Target sequence: MRIVLISMIALMTSFSGSAQKFNLKVVIEDIEKSKGIIYMSLHDKADGYPSDEEKAVRTAQIKDFGSQAEFTFENLDQGEYAVSVFQDLNGNTEMDTNFFGFPQEPVGASNMTSLGRPNFSKCKFKLDKNSTISVQYMN

Starting binder sequence: SEKRRVIEEYAEKIFFAYKNGDKEELAKLMRELAKKMEKDDYDDDELEFLKKALIKLFIENGAVDELGMALAIYRTIVKEMMYLAFRKGRR

Folding the sequences together gives this model.
């Protein structure tokens, strides 16, 4: 019992010297079509944002969701990040198109609330505590 | 600027394709512009210029009652550019 207790104390003091990690919950609200797959990418630099998954620090897919979807990225270092989201409505169903014949697949990015060019400097946010962010689909 | 000249050229062709009822040419021009804006990294100032150019063309040609369509064309082009940006390398 003493040897195990000493080992536990030593491990606890070692962990107390480690850099703190944070969780990031990403929420997508007001989903109009609860179908297909939502693809999420988390980036920590401009290179590759918003689409290059090989340059992303994390990626996620959400397949079962309703009018909201959420995903939590765990154990992230403190730093600056940007999120990109798109919903692939394509499955075995016909894709909805608008009057002009264009597909209506939703896209979103952190800190973007209107149509525009996504880039890391516009979309970035600082992660320095456990956080929740909301991503709106741009219409 | 070169990007604004491109916007003006496309906006004019798009407007007249719309007024002529040429849906295939309209969609083609909109898709071409969206691809070019994504490829050449058009920024938000250039996107705003596109919106204004389309509105101006509708007003100048007596189509003020169709400004909802000018905005629909604008939004469709920008959404296509964004869609291409988010799916780059997957098409």

The target is a DUF2141 domain-containing protein from Psychroflexus, and the site is mostly loops. It offers an aromatic patch at Phe100 and Phe102, a hydrophobic surface around Pro50, Val107, Leu115 and Pro118, and charges at Glu53, Glu105, Arg117 and Lys122. The 91-residue minibinder lays helix 4 across the site, supported by helices 2 and 3.

All structures and binding effects here are computed, not measured, and may be mistaken. Each trial alters the best design so far, called the reference. From here on, residues belong to the binder unless marked as the target's.

## Trial 1

What does L26K + D41E + V78F + E80L do to the starting design? It brings a large predicted loss. Phe78 and Leu80 in helix 4 touch more of the target, and Glu41 keeps the salt bridge to target Arg117. But Lys26 in helix 2 gives up leucine's contact with target Phe100, as do Ala72 and Ile73. A charge probably disrupts this hydrophobic cluster.

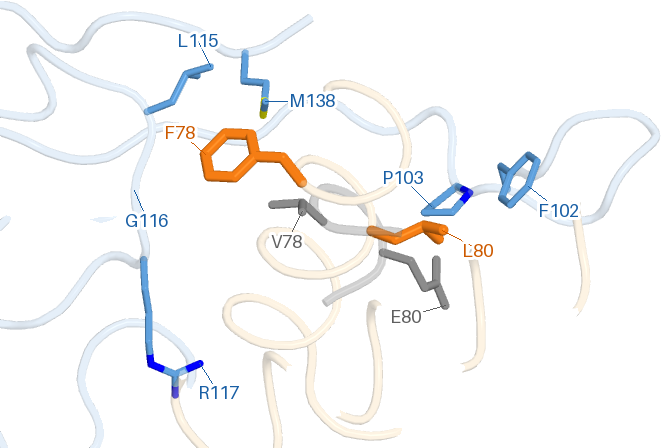
V78F + E80L near target Phe102, Pro103, Leu115 and Met138, with old side chains gray, new ones orange and target residues blue. These views use one predicted model apiece and draw its polar contacts as dashes; only those that persist from model to model count as bonds in the text.

## Trial 2

How does A27R + Y83Q + F86I fare? It scores above the start and becomes the reference. Arg27 reaches target Phe102, which alanine only grazed. In helix 4, Gln83 hydrogen-bonds to the backbone of target Glu105 and meets target Val107, while the smaller Ile86 still lies against target Pro50, Val107 and Pro118. The helix may fit better, though no swap can be credited alone.

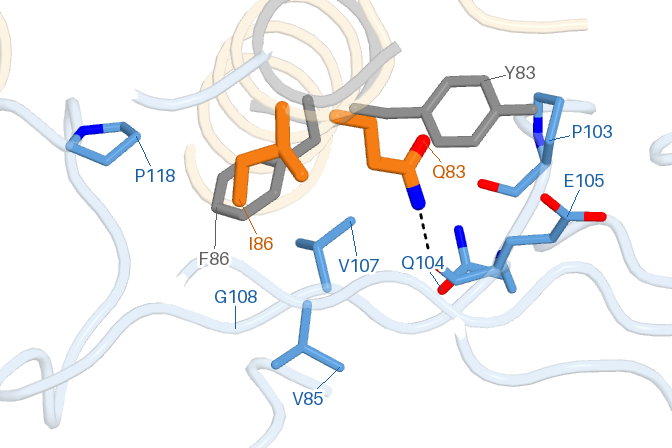
F86I + Y83Q beside target Glu105, Val107 and Pro118.

## Trial 3

Does R27Y + M30R + R31W + R91W suit the site? The design scores below the reference. Tyr27 shifts from target Phe102 to target Phe100 and Gly101, while Trp31 keeps its predecessor's partner and Trp91 finds none. Arg30 loses methionine's contact with target Phe100, which suggests that this position needs a nonpolar side chain.

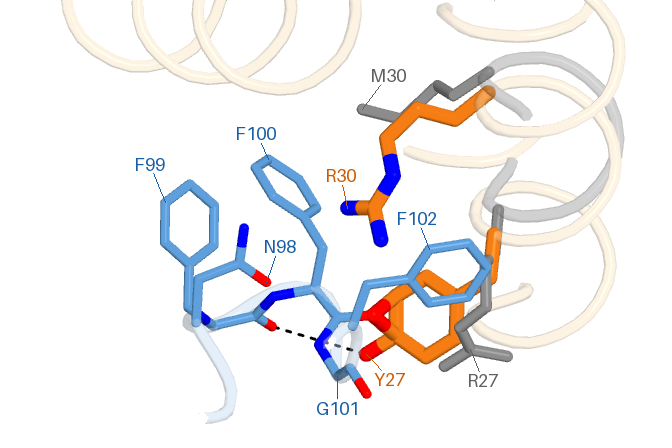
R27Y + M30R beside target Phe100, Gly101 and Phe102.

## Trial 4

What happens when D44Q + R87T + R91Q removes three charges? The result is a predicted loss. Two salt bridges disappear, from Asp44 in helix 3 to target Lys122 and from Arg87 in helix 4 to target Glu105. Position 91 hardly engages the target, so the broken pairs are the likelier cause.

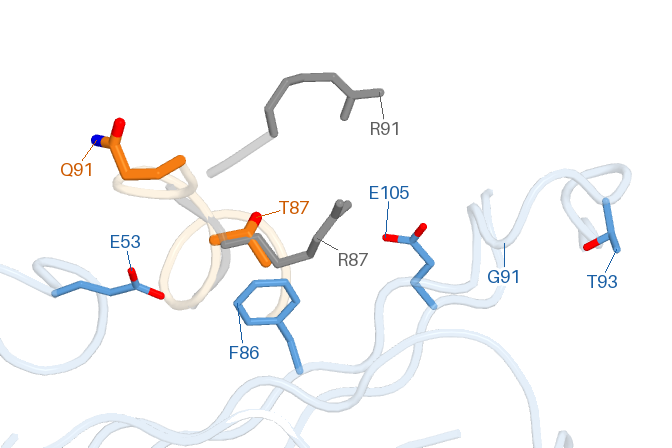
R87T + R91Q with target Glu53, Phe86 and Glu105.

## Trial 5

Where does E38R + D44T + L47I + M81L land? Below the reference. Thr44 offers target Lys122 a hydrogen bond in place of a salt bridge. Arg38 loses the backbone hydrogen bond to target Arg117, and Ile47 and Leu81 draw back from target Gly116 and Arg117, respectively. The hold on this loop seems to loosen from several sides.

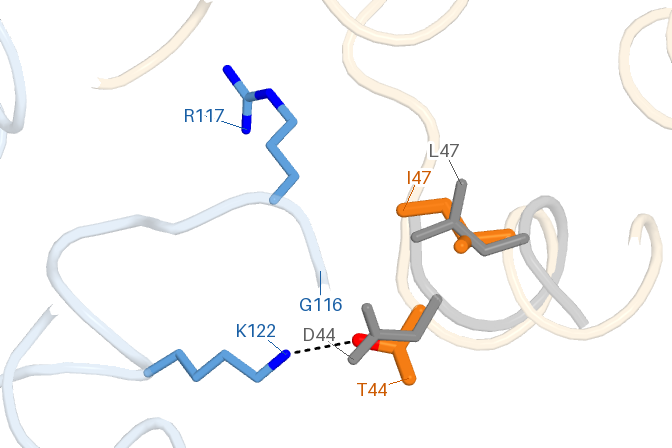
D44T + L47I near target Gly116, Arg117 and Lys122.

## Trial 6

What follows from R31G + E38K + K88F? The design scores about level, and the reference stays. Gly31 and Phe88 largely let go of target Phe102 and Ser51, and Arg90 loses its salt bridge to target Glu53, so these contacts look dispensable. Despite its reversed charge, Lys38 still bonds to target Arg117 through its backbone.

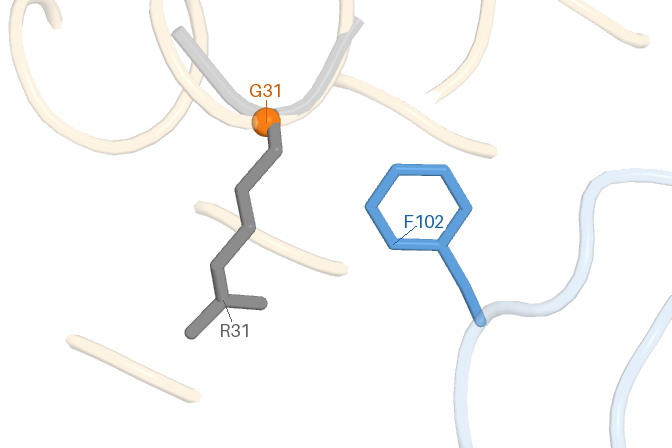
R31G beside target Phe102.

## Trial 7

How does the interface take E38T + M69Y + I73W + R90K? With a predicted loss. Thr38 drops the backbone bond to target Arg117, and Lys90 touches target Glu53 without a salt bridge. Trp73 stays against target Phe100, but Tyr69 and Ala72 lose it, perhaps because the larger rings crowd the cluster.

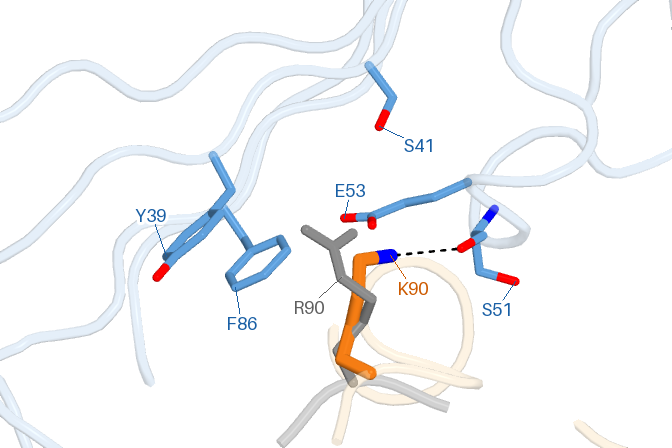
R90K near target Glu53 and Phe86.

## Trial 8

Does I86Q + R87M + R90I help? It scores far below the reference. Gln86 adds hydrogen bonds to target Ser84 and the backbone of target Val85 and Gly108, but these may not repay the cost of stripping water from an amide in a hydrophobic spot. Met87 and Ile90 also forfeit the salt bridges to target Glu105 and Glu53.

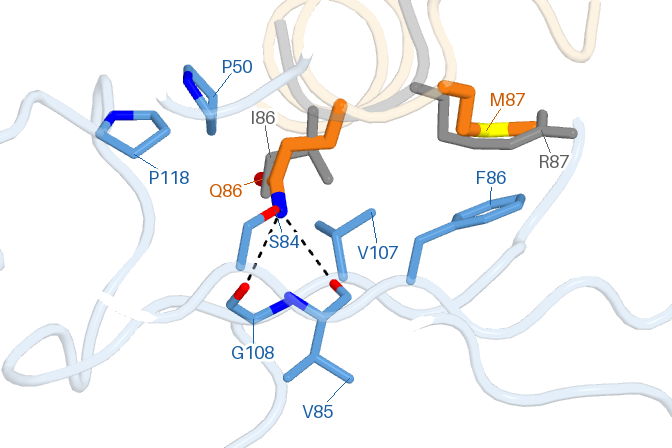
I86Q + R87M among target Pro50, Ser84, Phe86 and Val107.

## Trial 9

What does M30F + E38F + R87K change? The prediction hardly moves, and the reference stands. Each newcomer does its predecessor's job: Phe30 rests on target Phe100 and Phe102, the Phe38 backbone bonds to target Arg117, and Lys87 pairs with target Glu105. Preserving the kind of interaction appears to be enough here.

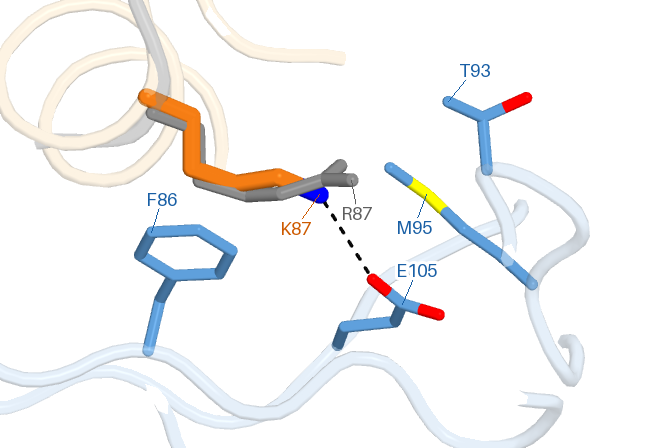
R87K beside target Phe86 and Glu105.

## Trial 10

How does R31E + Y42F + K79A + R90G compare? It roughly ties the reference and is not kept. Ala79 loses the hydrogen bond to the backbone of target Met138, and Gly90 the salt bridge to target Glu53. Glu31 still touches target Phe102, while Phe42 adds a backbone bond to target Arg117. The lost contacts may be minor or offset.

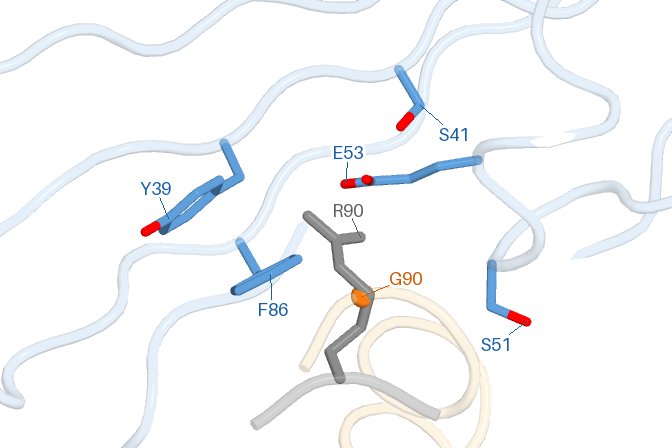
R90G near target Ser51, Glu53 and Phe86.

## Trial 11

What comes of Y42D + E80L + A85S? A predicted loss. Leu80 remains on target Phe102, but Ser85 lacks alanine's backbone bond to target Ser51, and its hydroxyl may suit target Pro118 poorly. Although Asp42 adds negative charge near target Arg117, it forms no salt bridge, and neighbouring Asp41 loses its own.

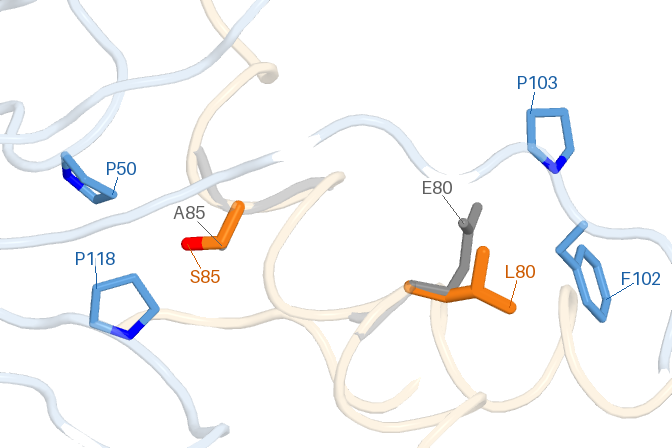
A85S + E80L with target Pro50, Phe102 and Pro118.

## Trial 12

Does D41E + A72M + K88G shift the balance? The outcome is essentially unchanged, so the reference remains. Glu41 preserves the salt bridge to target Arg117, and Met72 keeps a nonpolar contact with target Phe100. Gly88 retreats from target Ser51, again suggesting that lysine contributes little there.

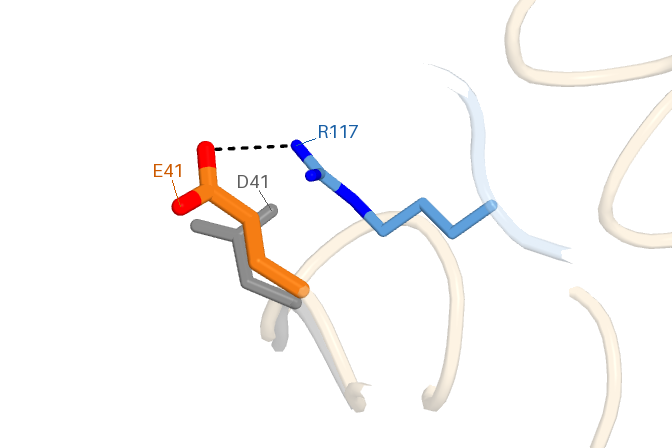
D41E beside target Arg117.

## Trial 13

Where does L26D + I73V + A85F + K88M leave the design? It scores below the reference. Phe85 extends to target Pro50 and Arg117, and Val73 and Met88 keep the old partners. Asp26, however, nearly loses target Phe100. As with lysine earlier, a charge in place of Leu26 may outweigh extra packing elsewhere.

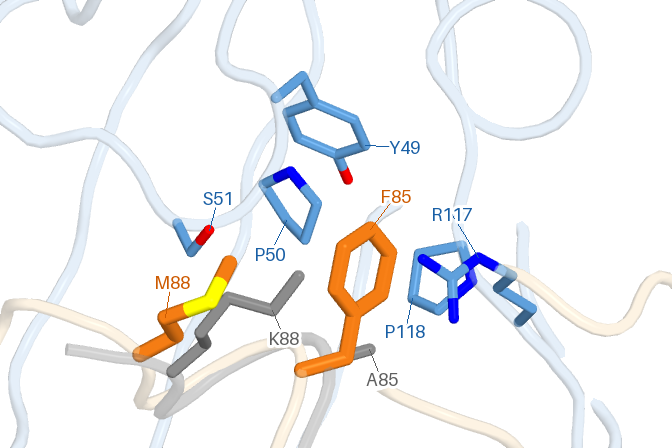
A85F + K88M near target Pro50, Ser51, Arg117 and Pro118.

## Trial 14

What is the effect of D41G + K79R + A85M? It gives a predicted gain and a new reference. Arg79 adds hydrogen bonds to the backbone of target Gln104 and Glu105. Met85 spans target Pro50, Arg117 and Pro118, plausibly filling room that alanine leaves empty. Gly41 gives up the salt bridge to target Arg117, but Met37, Tyr42 and Asp44 gain hydrogen bonds to that residue, perhaps because glycine lets the binder's loop settle differently.

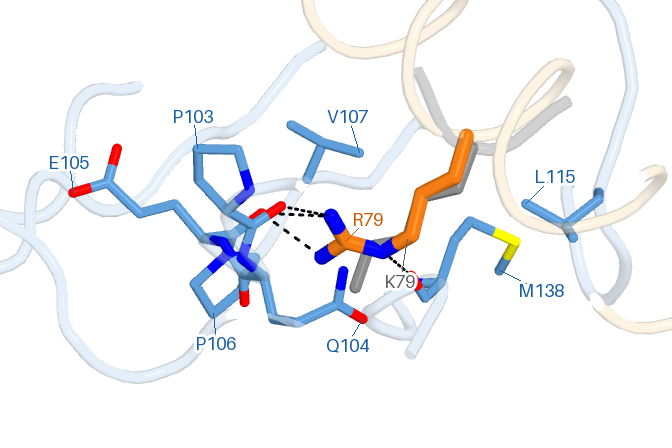
K79R among target Gln104, Glu105, Leu115 and Met138.

## Trial 15

How does D44L + A72R + M85L turn out? It falls below the reference. Leu44 loses both the salt bridge to target Lys122 and the bond to the backbone of target Arg117, and the shorter Leu85 misses target Pro50. Arg72 reaches target Phe99 and Asp43 takes over the salt bridge, apparently without making up the difference.

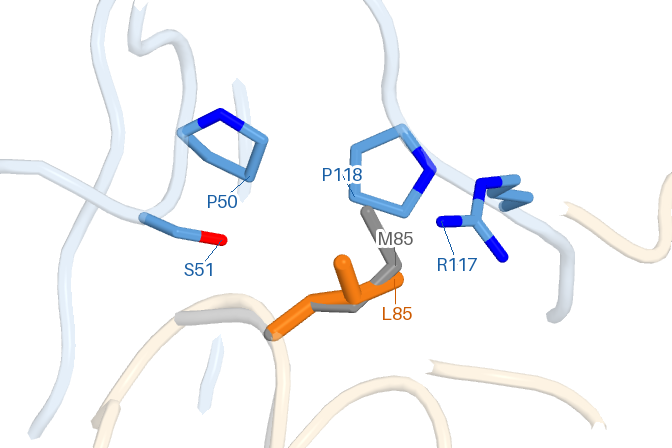
M85L near target Pro50, Ser51, Arg117 and Pro118.

## Trial 16

What does T76F + R90N + R91M bring? Neither a clear predicted gain nor a loss, so the reference holds. Phe76 trades a hydrogen bond to target Asn98 for contacts with target Gln104, while staying on target Phe100 and Phe102. Asn90 leaves target Glu53 and meets target Tyr39, and Met91 remains peripheral. The exchanges seem to balance.

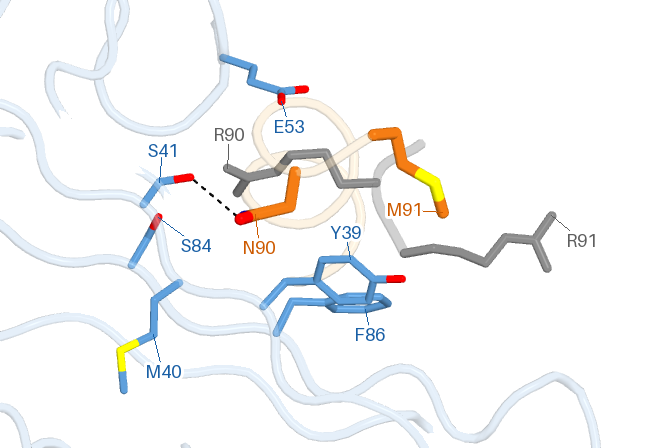
R90N + R91M near target Tyr39, Ser41 and Glu53, with the old binder laid onto the new pose.

## Trial 17

How does the site respond to K23R + R79L + Q83R + K88A? The design scores above the reference and replaces it. Leu79 gives up arginine's hydrogen bonds and nestles against target Leu115, Met138 and Asn139, while Arg83 bonds to the backbone of target Pro103 and Glu105. This may divide the work better, with leucine facing nonpolar groups and arginine facing carbonyls. Arg23 also gains target Phe99, and Ala88 still touches target Ser51.

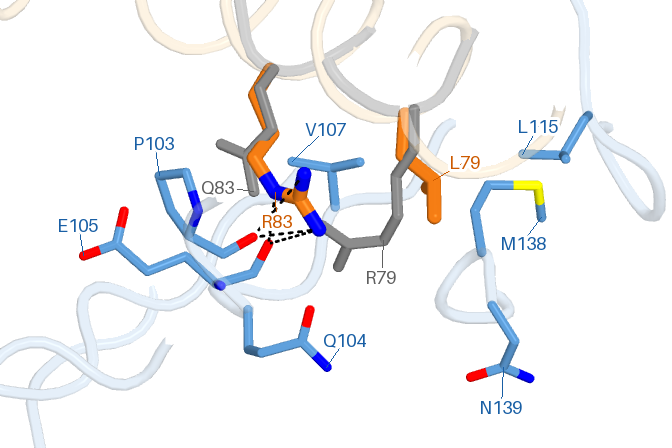
R79L + Q83R with target Pro103, Glu105, Leu115 and Met138.

## Trial 18

What happens with R23K + L47N + A72R + M85R? A loss is predicted. Lys23 lets go of target Phe99, and Asn47 only brushes target Gly116. Arg85 keeps methionine's packing partners but places its positive charge near target Arg117, where repulsion is likely. Arg72 also brings a charge to the cluster around target Phe100.

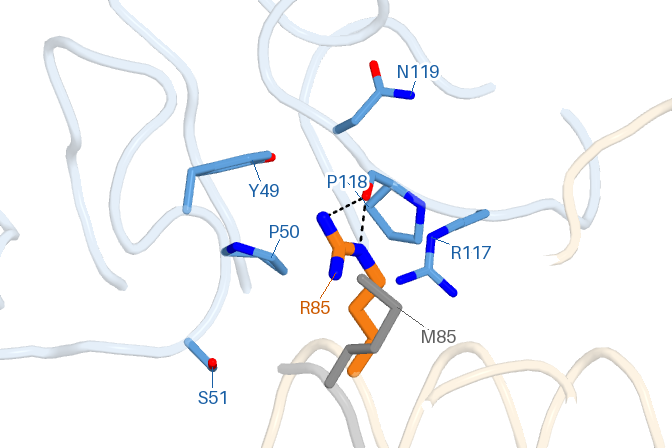
M85R beside target Pro50, Arg117 and Pro118.

## Trial 19

How does D44Q + M69F + T76W + R83V score? Far below the reference. Gln44 loses the links to target Arg117 and Lys122, and Val83 cannot make arginine's hydrogen bonds to the target backbone. Phe69 keeps methionine's partners, but Trp76 leaves target Asn98 and Phe100 for target Gln104. Losing several anchors together probably explains the size of the drop.

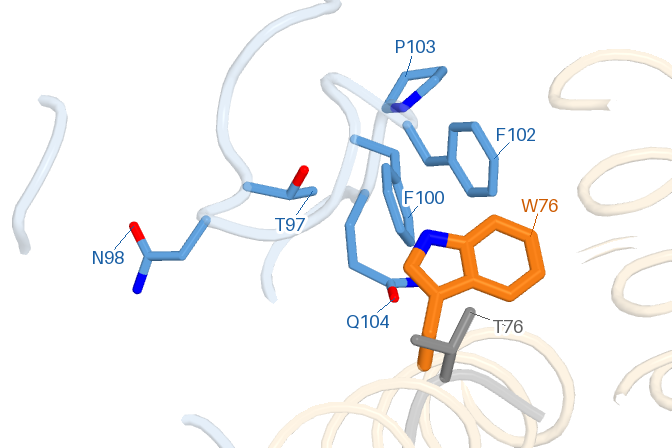
T76W among target Asn98, Phe100, Phe102 and Gln104.

## The resulting design

The best design comes from trial 17 and scores far above the start. It combines the swaps kept in trials 2, 14 and 17, which amount to K23R + A27R + D41G + K79L + Y83R + A85M + F86I + K88A, and its interface is predicted with confidence.

Final binder sequence: SEKRRVIEEYAEKIFFAYKNGDREELRKLMRELAKKMEKDGYDDDELEFLKKALIKLFIENGAVDELGMALAIYRTIVLEMMRLMIRAGRR

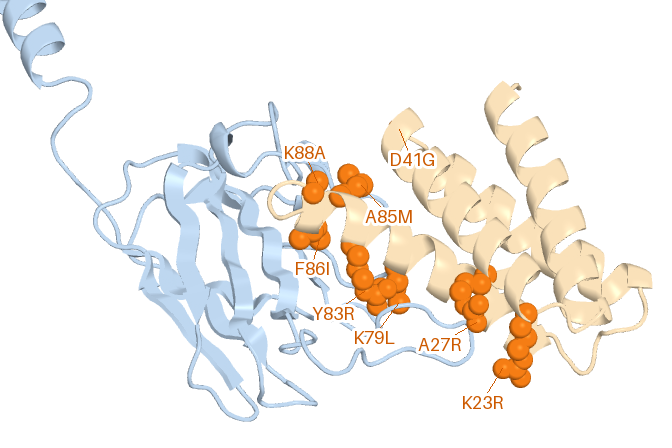
The final complex, with the target pale blue, the binder pale orange and side chains that differ from the start as orange spheres.

## What this target wants

Because swaps always come in groups, preferences at single positions are inferences. The predictions favor a largely nonpolar cradle for target Phe100 and Phe102, built from Leu26, Met30, Met69, Ala72, Ile73 and Thr76, with Arg23 and Arg27 alongside. Further along helix 4, they favor Leu79, Met82, Met85 and Ile86 over the hydrophobic surface formed by target Leu115, Met138, Val107, Pro50 and Pro118.

The favored polar anchors are Asp44 for target Lys122 and Arg117, Arg83 for the backbone of target Pro103 and Glu105, and arginine or lysine at 87 for the charge of target Glu105. Backbone groups at 37, 38 and 42 also hold target Arg117, with Leu47 against target Gly116. Positions 31, 88, 90 and 91 appear tolerant.

The predictions argue against charges at 26, 30 or 72, polar side chains at 85 or 86, replacing Asp44 or Leu47, and neutralizing position 87. They tend to favor added bulk or hydrogen bonds only when the cradle and the anchors stay intact.